# Minibinder edits against a phage tail assembly chaperone

A leucine on a loop, between a glutamine and an aspartate, marks this site on the target, phage tail assembly chaperone protein E (also called 41 or 14). A 94-residue minibinder faces that loop and the neighbouring helices with its own helices 2 and 3.

Target sequence: MSDTTQDNVVVLDQPITRGETTIAQITLRKPNAGELRGVSLTELLQLDVAAIMRVTPRISIPSLTEAEVRGMDPADLVDVGGKIAGFLLKKSVRAELSPSA

Starting binder: SEGSDRRQRRALRRIERVAGDVAEALDDFAAAPEPDYAEAFLRVFKRGLQVSYLLLEAEKVVSPKFRGRYERARARYERLFAVNARLFERMANE

Folding the sequences together gives this model.
């Protein structure tokens, strides 16, 4: 019950194989300032999938590699992007992306 | 070649269809008596990422013959940036 009620869980349509293990779902954390380094609010609002690919390794649990994110099924990547967009709805995240200008 | 042309036409039609789906969703949203700006923002965001991915893949293989249609599709997609930003602003002010 509690695991299935987290809004930030993505169940992967195509699980990621990592040697002997398989990652069937990931959890996305609300990013902190360090995790947003090199990614601007402008890039995210411009619907740039490459920006999603850069943020995801930093905030996924288990932590994914860049290669694993670039190889994700497109539908899964779009779902991940949706969770990231949900974080943009939070005032604390918006403050860290948009310097008070 | 004819095989390459057919693949590029198919890819471009997919991009155009998804962008059209976004436009239709926005029309339905505008007709709603009490719009949900957060829901609209999330929908535009997800559909826009899908278009962004399709454009990224198409750019790898687009030939001069299809460059104009590709650029028009990209320009149409880029109009979603302003819509998404406006939805974000409306949501942030609500």
């Amino acid at each position: 019950m509690s695991d299935t009620t987290q809004d930030n869980v993505v169940v992967l349509d195509q699980p990621i194989t990592r040697g002997e293990t398989t990652i069937a779902q990931i959890t996305l954390r609300k990013p902190n300032a360090g995790e947003l380094r090199g990614v601007s609010l402008t890039e995210l609002l411009q619907l740039d999938v490459a920006a999603i690919m850069r943020v995801t390794p930093r905030i996924s649990i288990p932590s994914l590699t860049e290669a694993e994110v670039r190889g994700m099924d497109p539908a899964d990547l779009v779902d991940v992007g949706g969770k990231i967009a949900g974080f943009l709805l939070k005032k604390s995240v918006r403050a860290e992306l948009s310097p008070s200008a | 070649s004819e095989g390459s042309d057919r693949r590029q036409r198919r890819a471009l039609r997919r991009i155009e269809r998804v962008a059209g789906d976004v436009a239709e969703a926005l029309d339905d949203f505008a007709a709603a008596p009490e719009p949900d700006y957060a829901e609209a923002f999330l929908r535009v965001f997800k559909r826009g990422l899908q278009v962004s991915y399709l454009l990224l893949e198409a750019e790898k293989v687009v030939s001069p013959k299809f460059r104009g249609r590709y650029e028009r599709a990209r320009a149409r997609y880029e109009r979603l940036f302003a819509v998404n930003a406006r939805l974000f602003e409306r949501m942030a002010n609500e």

All structures and binding outcomes here are computed, not measured. Each candidate is made from, and compared with, the incumbent, the best design so far. Residues belong to the binder unless marked as the target's.

## Leu42→Ile and Ser52→Tyr

Against the starting design, the predicted outcome for Leu42→Ile with Ser52→Tyr is a large loss. On helix 2, Leu42 rests against target Ala85 and Leu89, while Ser52 hydrogen-bonds to the backbone of target Leu47 and Val49. The candidate has no reliable pose. Tyrosine may crowd the loop, but either edit could be responsible.

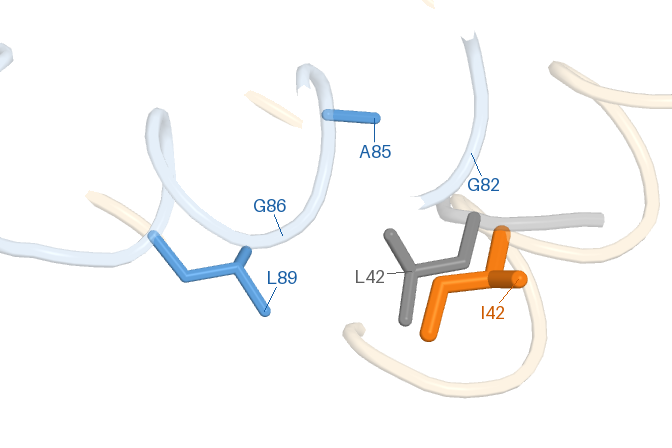
Leu42→Ile laid onto the earlier pose, with the old side chain gray, the new one orange, and target Gly82, Ala85, Gly86 and Leu89 blue. These views use one predicted model apiece and draw its polar contacts as dashes; the text goes by what most predictions agree on, which may be fewer bonds.

## Leu56→Arg

Carrying Leu56→Arg, the binder is expected to attach more firmly. Leu56, on helix 2, only grazes target Val49, whereas arginine lies against it, probably helped by its longer reach. This candidate becomes the incumbent.

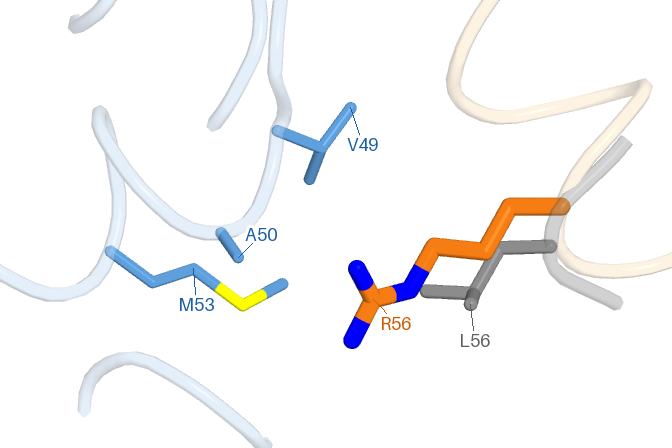
Leu56→Arg beside target Val49, Ala50 and Met53.

## Tyr77→Ile and Phe88→Val

In modelled binding, the Tyr77→Ile, Phe88→Val candidate is severely impaired. On the incumbent's helix 3, Tyr77 brushes target Leu47, and Phe88 meets target Leu41, Leu45, Leu88 and Arg94. Shorter, branched side chains may fall short of these partners, though there is no dependable pose to check.

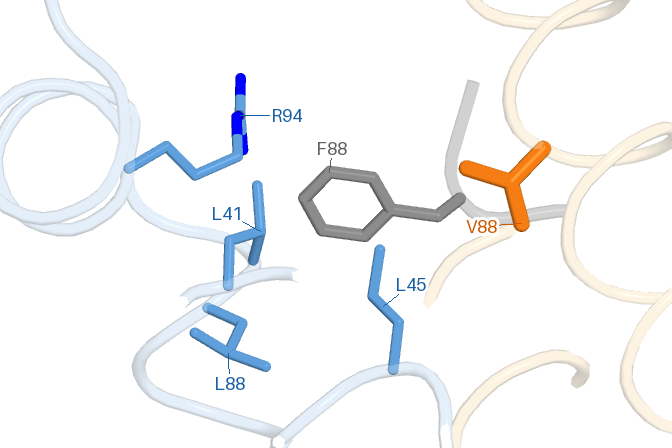
Phe88→Val overlaid on the earlier pose, with target Leu41, Leu45, Leu88 and Arg94.

## Leu49→Phe and Met91→Leu

Together, Leu49→Phe and Met91→Leu sharply reduce predicted affinity. Leu49, on helix 2, nestles among target Leu47, Val49, Ile52 and Gly81, and Met91, on helix 3, touches target Leu89. The candidate cannot be placed with confidence. A ring at 49 may be too bulky, but that edit is not isolated.

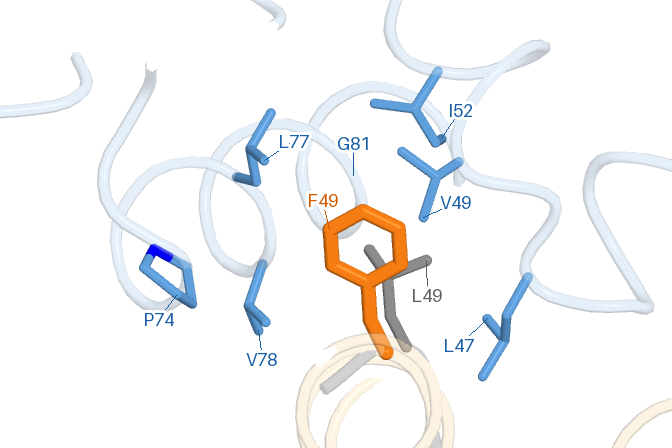
Leu49→Phe among target Leu47, Val49, Ile52 and Gly81.

## Tyr77→Phe and Phe81→Arg

The computed result for Tyr77→Phe with Phe81→Arg is a gain over the incumbent. Without its hydroxyl, the ring at 77 settles against target Leu47. Arg81, a turn along helix 3, keeps the old contact with target Gln46 and adds a hydrogen bond to its backbone, which a phenyl ring cannot supply. Gln50 also reaches target Val78. Either edit may explain the gain, and both are carried forward.

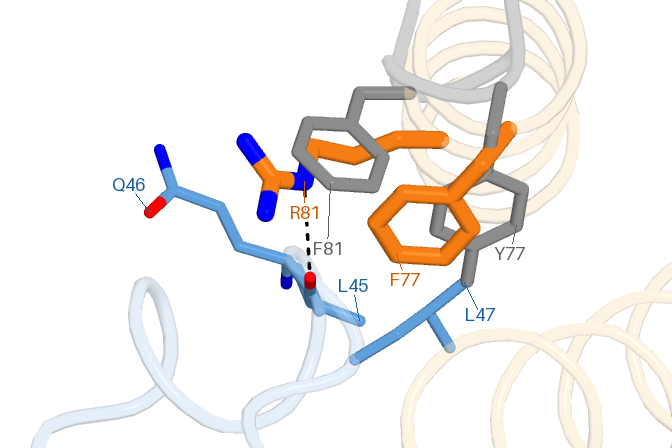
Phe81→Arg and Tyr77→Phe beside target Leu45, Gln46 and Leu47.

## Leu49→Val and Gln50→Val

With Leu49→Val and Gln50→Val, the binder is predicted to hold far less firmly. The shorter side chain at 49 keeps target Val49 and Ile52 but loses target Leu47, while position 50 still meets target Val78. Despite some new contacts elsewhere, Lys46 loses its salt bridge to target Asp79, which may add to the cost.

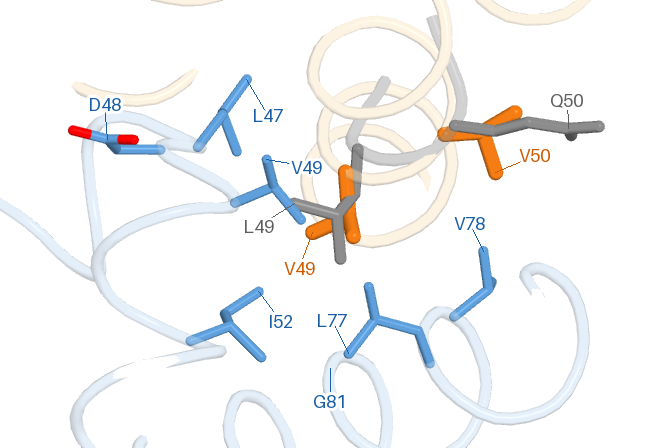
Leu49→Val and Gln50→Val with target Leu47, Val49, Ile52 and Val78.

## Gly48→Ser and Phe77→Glu

Predicted binding of the Gly48→Ser, Phe77→Glu candidate is greatly impaired. Gly48, on helix 2, skims target Leu47, and Phe77 leans on it. No trustworthy pose emerges. A carboxylate plausibly suits that leucine poorly, and serine may crowd it.

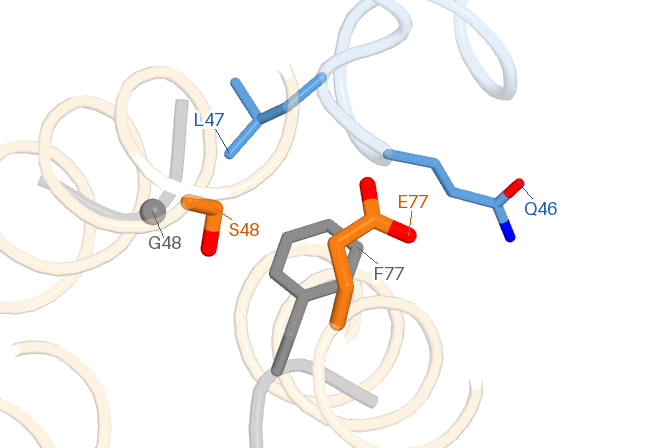
Phe77→Glu and Gly48→Ser near target Gln46 and Leu47.

## Ser52→Trp

The Ser52→Trp edit lowers computed affinity. Serine's hydrogen bond to the backbone of target Leu47 gives way to nonpolar contact with target Val49, which Leu49 no longer touches. A small polar side chain seems to fit this loop better than a large ring.

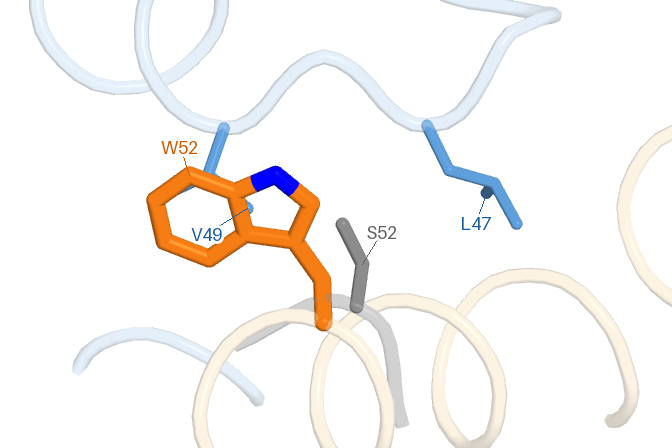
Ser52→Trp beside target Leu47 and Val49.

## Lys46→Ile and Gln50→Arg

Relative to the incumbent, Lys46→Ile with Gln50→Arg is a large predicted loss. Lys46, on helix 2, runs along target Val78 and Gly82 and pairs with target Asp79; isoleucine retains only the glycine contact. Arg50 hardly reaches target Val78, where Gln50 rests. The missing salt bridge is a likely contributor.

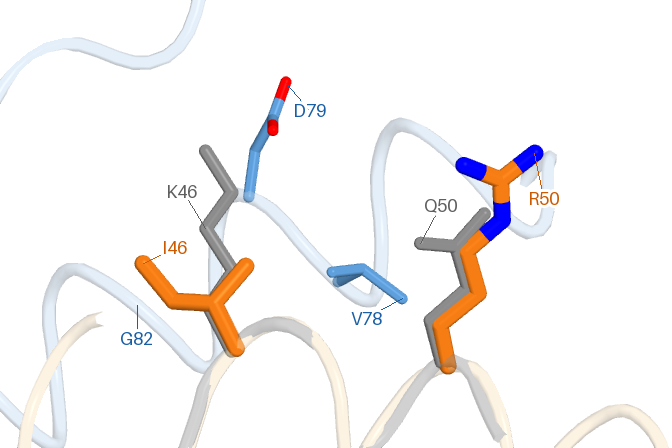
Lys46→Ile and Gln50→Arg with target Val78, Asp79 and Gly82.

## Met91→Trp and Ala92→Asn

Bearing Met91→Trp and Ala92→Asn, the binder is expected to attach about as firmly as before. At the end of helix 3, tryptophan keeps target Leu89 and adds target Arg94. Asn92 hydrogen-bonds to that arginine, which alanine only brushes. The added contacts bring no evident benefit, and the incumbent stays.

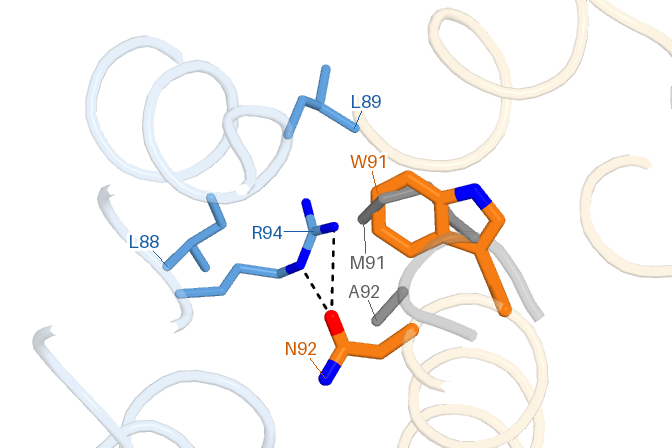
Met91→Trp and Ala92→Asn near target Leu88, Leu89 and Arg94.

## Asn84→Leu and Phe88→Ile

The Asn84→Leu, Phe88→Ile candidate is impaired in modelled binding. Position 84, on helix 3, trades a hydrogen bond to the backbone of target Leu45 for contact with target Leu47. Ile88 keeps target Leu45 but loses target Leu41 and Arg94. Either edit could account for the decline.

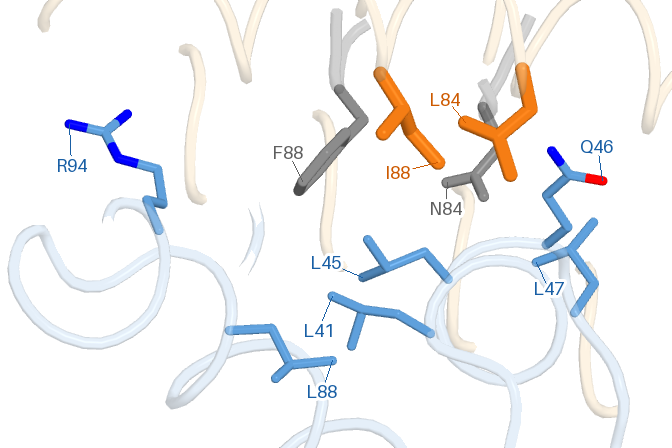
Phe88→Ile and Asn84→Leu with target Leu41, Leu45, Leu47 and Arg94.

## Phe41→Met

Phe41→Met reduces predicted affinity. The ring, on helix 2, spans target Leu45, Ala85, Leu88 and Leu89, while methionine reaches only the last of these. A flexible chain apparently covers this broad nonpolar patch less well.

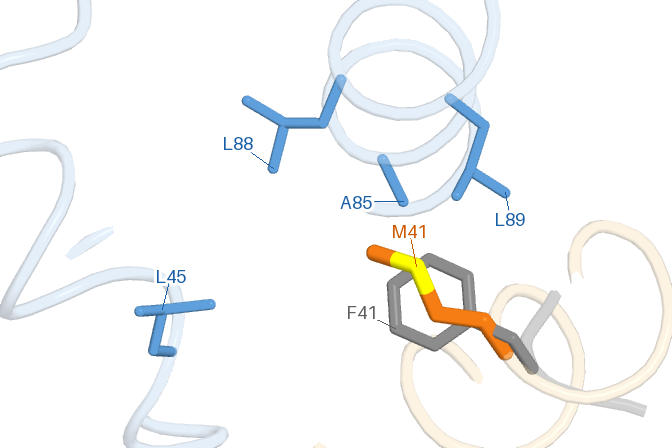
Phe41→Met beside target Leu45, Ala85, Leu88 and Leu89.

## Leu49→Val and Phe88→Glu

For Leu49→Val with Phe88→Glu, the computed outcome is a heavy loss. In the incumbent, Leu49 contacts target Leu47, Val49 and Ile52, and Phe88 contacts target Leu41, Leu45 and Arg94. The new pose is uncertain, but shortening one side chain and putting a charge beside leucines could both hurt.

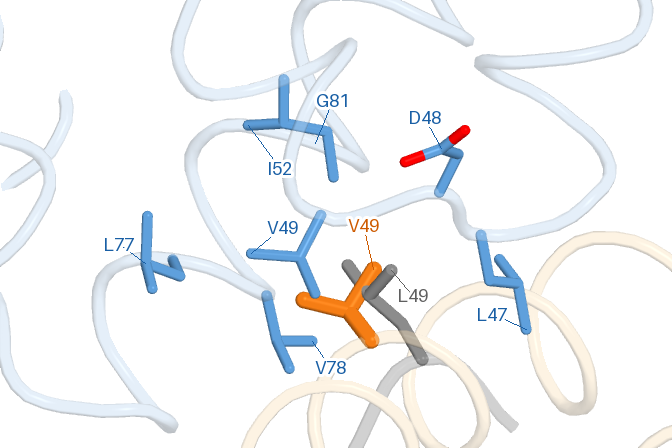
Leu49→Val among target Leu47, Val49, Ile52 and Gly81.

## Phe45→Ser and Phe77→Ile

Carrying Phe45→Ser and Phe77→Ile, the binder is predicted to attach much more weakly. Phe45, on helix 2, sits among target Leu44, Leu47, Ile52, Gly81 and Ala85, and Phe77 covers target Leu47. Serine would presumably leave a hydrophobic hollow unfilled, though the paired edits and lack of a reliable pose leave the cause open.

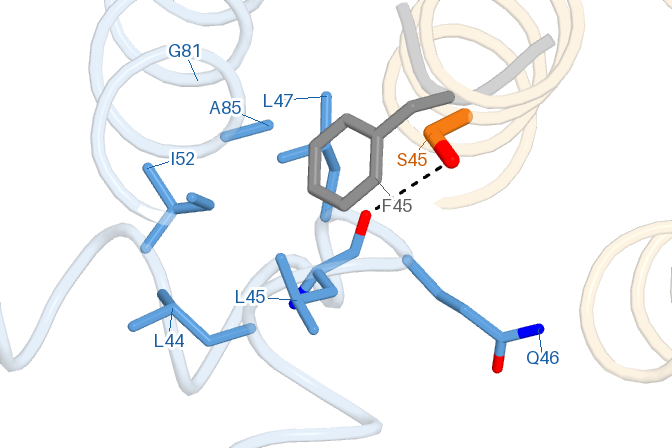
Phe45→Ser with target Leu44, Leu47, Ile52, Gly81 and Ala85.

## Gln50→Leu and Phe88→Leu

Modelled binding is improved for the Gln50→Leu, Phe88→Leu candidate. The edited residues' own contacts do not explain this: Leu50 only skims target Pro74 and Val78, loosening glutamine's contact with the latter, and position 88 keeps target Leu45 but gives up target Leu41 and Arg94. The binder may seat better overall, since Phe45 gains target Leu45 and Leu49 gains target Asp48 and Val78, although other contacts lapse. Both edits join the incumbent.

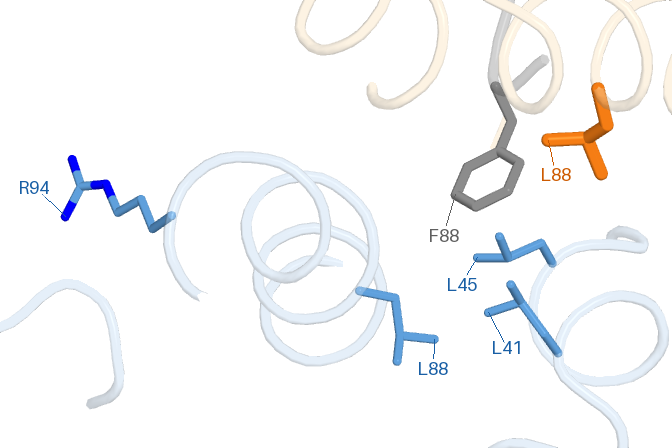
Phe88→Leu near target Leu41, Leu45, Leu88 and Arg94.

## Val18→Asn and Val83→Leu

Val18→Asn with Val83→Leu is roughly neutral for predicted affinity. Neither position, on helices 1 and 3 respectively, makes lasting contact with the target before or after. The edits are not kept.

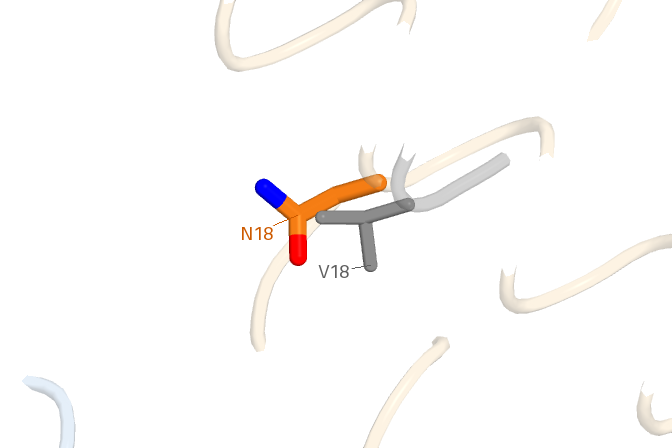
Val18→Asn, with no target residue near enough to draw.

## Phe45→Met and Leu49→Gly

Compared with the incumbent, Phe45→Met with Leu49→Gly gives a large computed loss. Phe45 and Leu49, a helical turn apart, both contact target Ile52 and Gly81. The candidate finds no convincing pose, plausibly because so much nonpolar bulk leaves the centre of the interface.

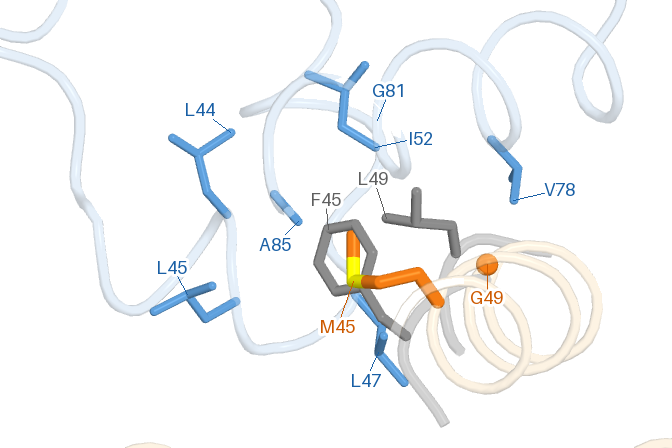
Phe45→Met and Leu49→Gly with target Leu44, Leu47, Ile52 and Gly81.

## Phe45→Leu and Leu88→Glu

With Phe45→Leu and Leu88→Glu, attachment is expected to be far weaker. Leucine at 45 touches target Leu44 and Leu47 but loses the ring's contacts with target Leu45, Ile52, Gly81 and Ala85. Glu88 still meets target Leu45, now bringing charge to a nonpolar partner, and Lys46 loses its salt bridge. Each change may contribute.

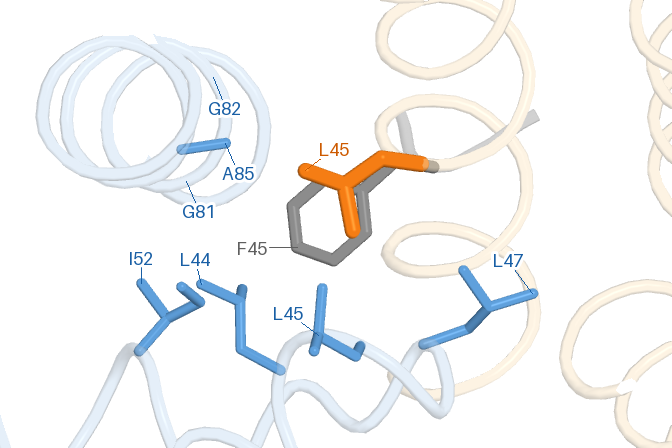
Phe45→Leu among target Leu44, Leu45, Leu47, Ile52 and Ala85.

## Leu49→Glu

The Leu49→Glu candidate is severely impaired in predicted binding. Leu49 is surrounded by target Leu47, Asp48, Val49, Ile52, Val78 and Gly81, and glutamate yields no dependable pose. The likely cost is burying a negative charge in a mostly nonpolar pocket beside an aspartate.

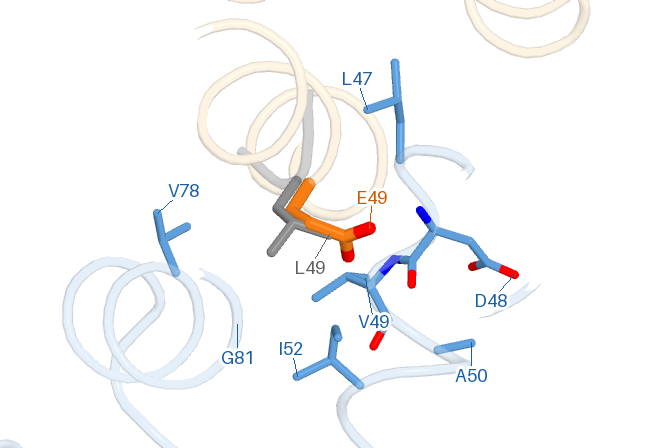
Leu49→Glu laid onto the earlier pose, with target Leu47, Asp48, Val49, Ile52 and Val78.

## The design with Gln50→Leu, Leu56→Arg, Tyr77→Phe, Phe81→Arg and Phe88→Leu

The last incumbent is the best design overall. Its interface is modelled with confidence, and its predicted binding is far better than the starting binder's.

Final binder: SEGSDRRQRRALRRIERVAGDVAEALDDFAAAPEPDYAEAFLRVFKRGLLVSYLLREAEKVVSPKFRGRYERARARFERLRAVNARLLERMANE

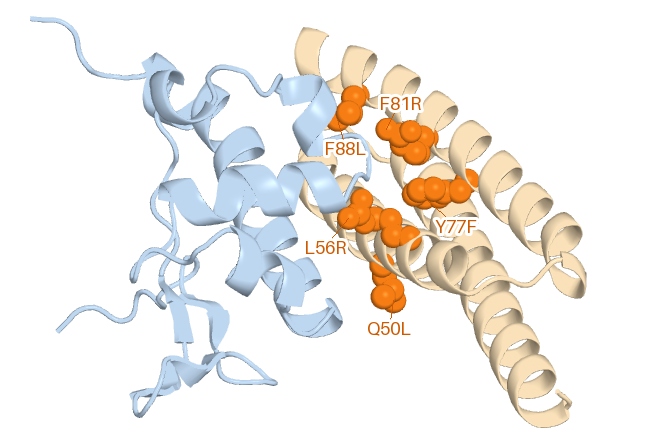
The whole final complex, with the target pale blue, the binder pale orange, and side chains that differ from the start as orange spheres.

The predictions favor a hydrophobic core on helix 2: phenylalanine at 41 over target Leu45 and Leu89, with phenylalanine at 45 and leucine at 49 against target Ile52 and Gly81. Around it, they favor Lys46 opposite target Asp79, the long Arg56, and hydrogen-bond donors for the target backbone from Leu45 to Val49, supplied by Ser52, Arg81 and Asn84. Phe77 and Leu88 add nonpolar cover from helix 3, though their support comes from paired edits, with Arg81 and Leu50 respectively.

The predictions disfavor glutamate at 49, a bulky ring at 52 and methionine at 41. Paired edits also argue, less directly, against shrinking Phe45, resizing Leu49, removing the charge of Lys46, and placing acidic or β-branched side chains at 77 or 88.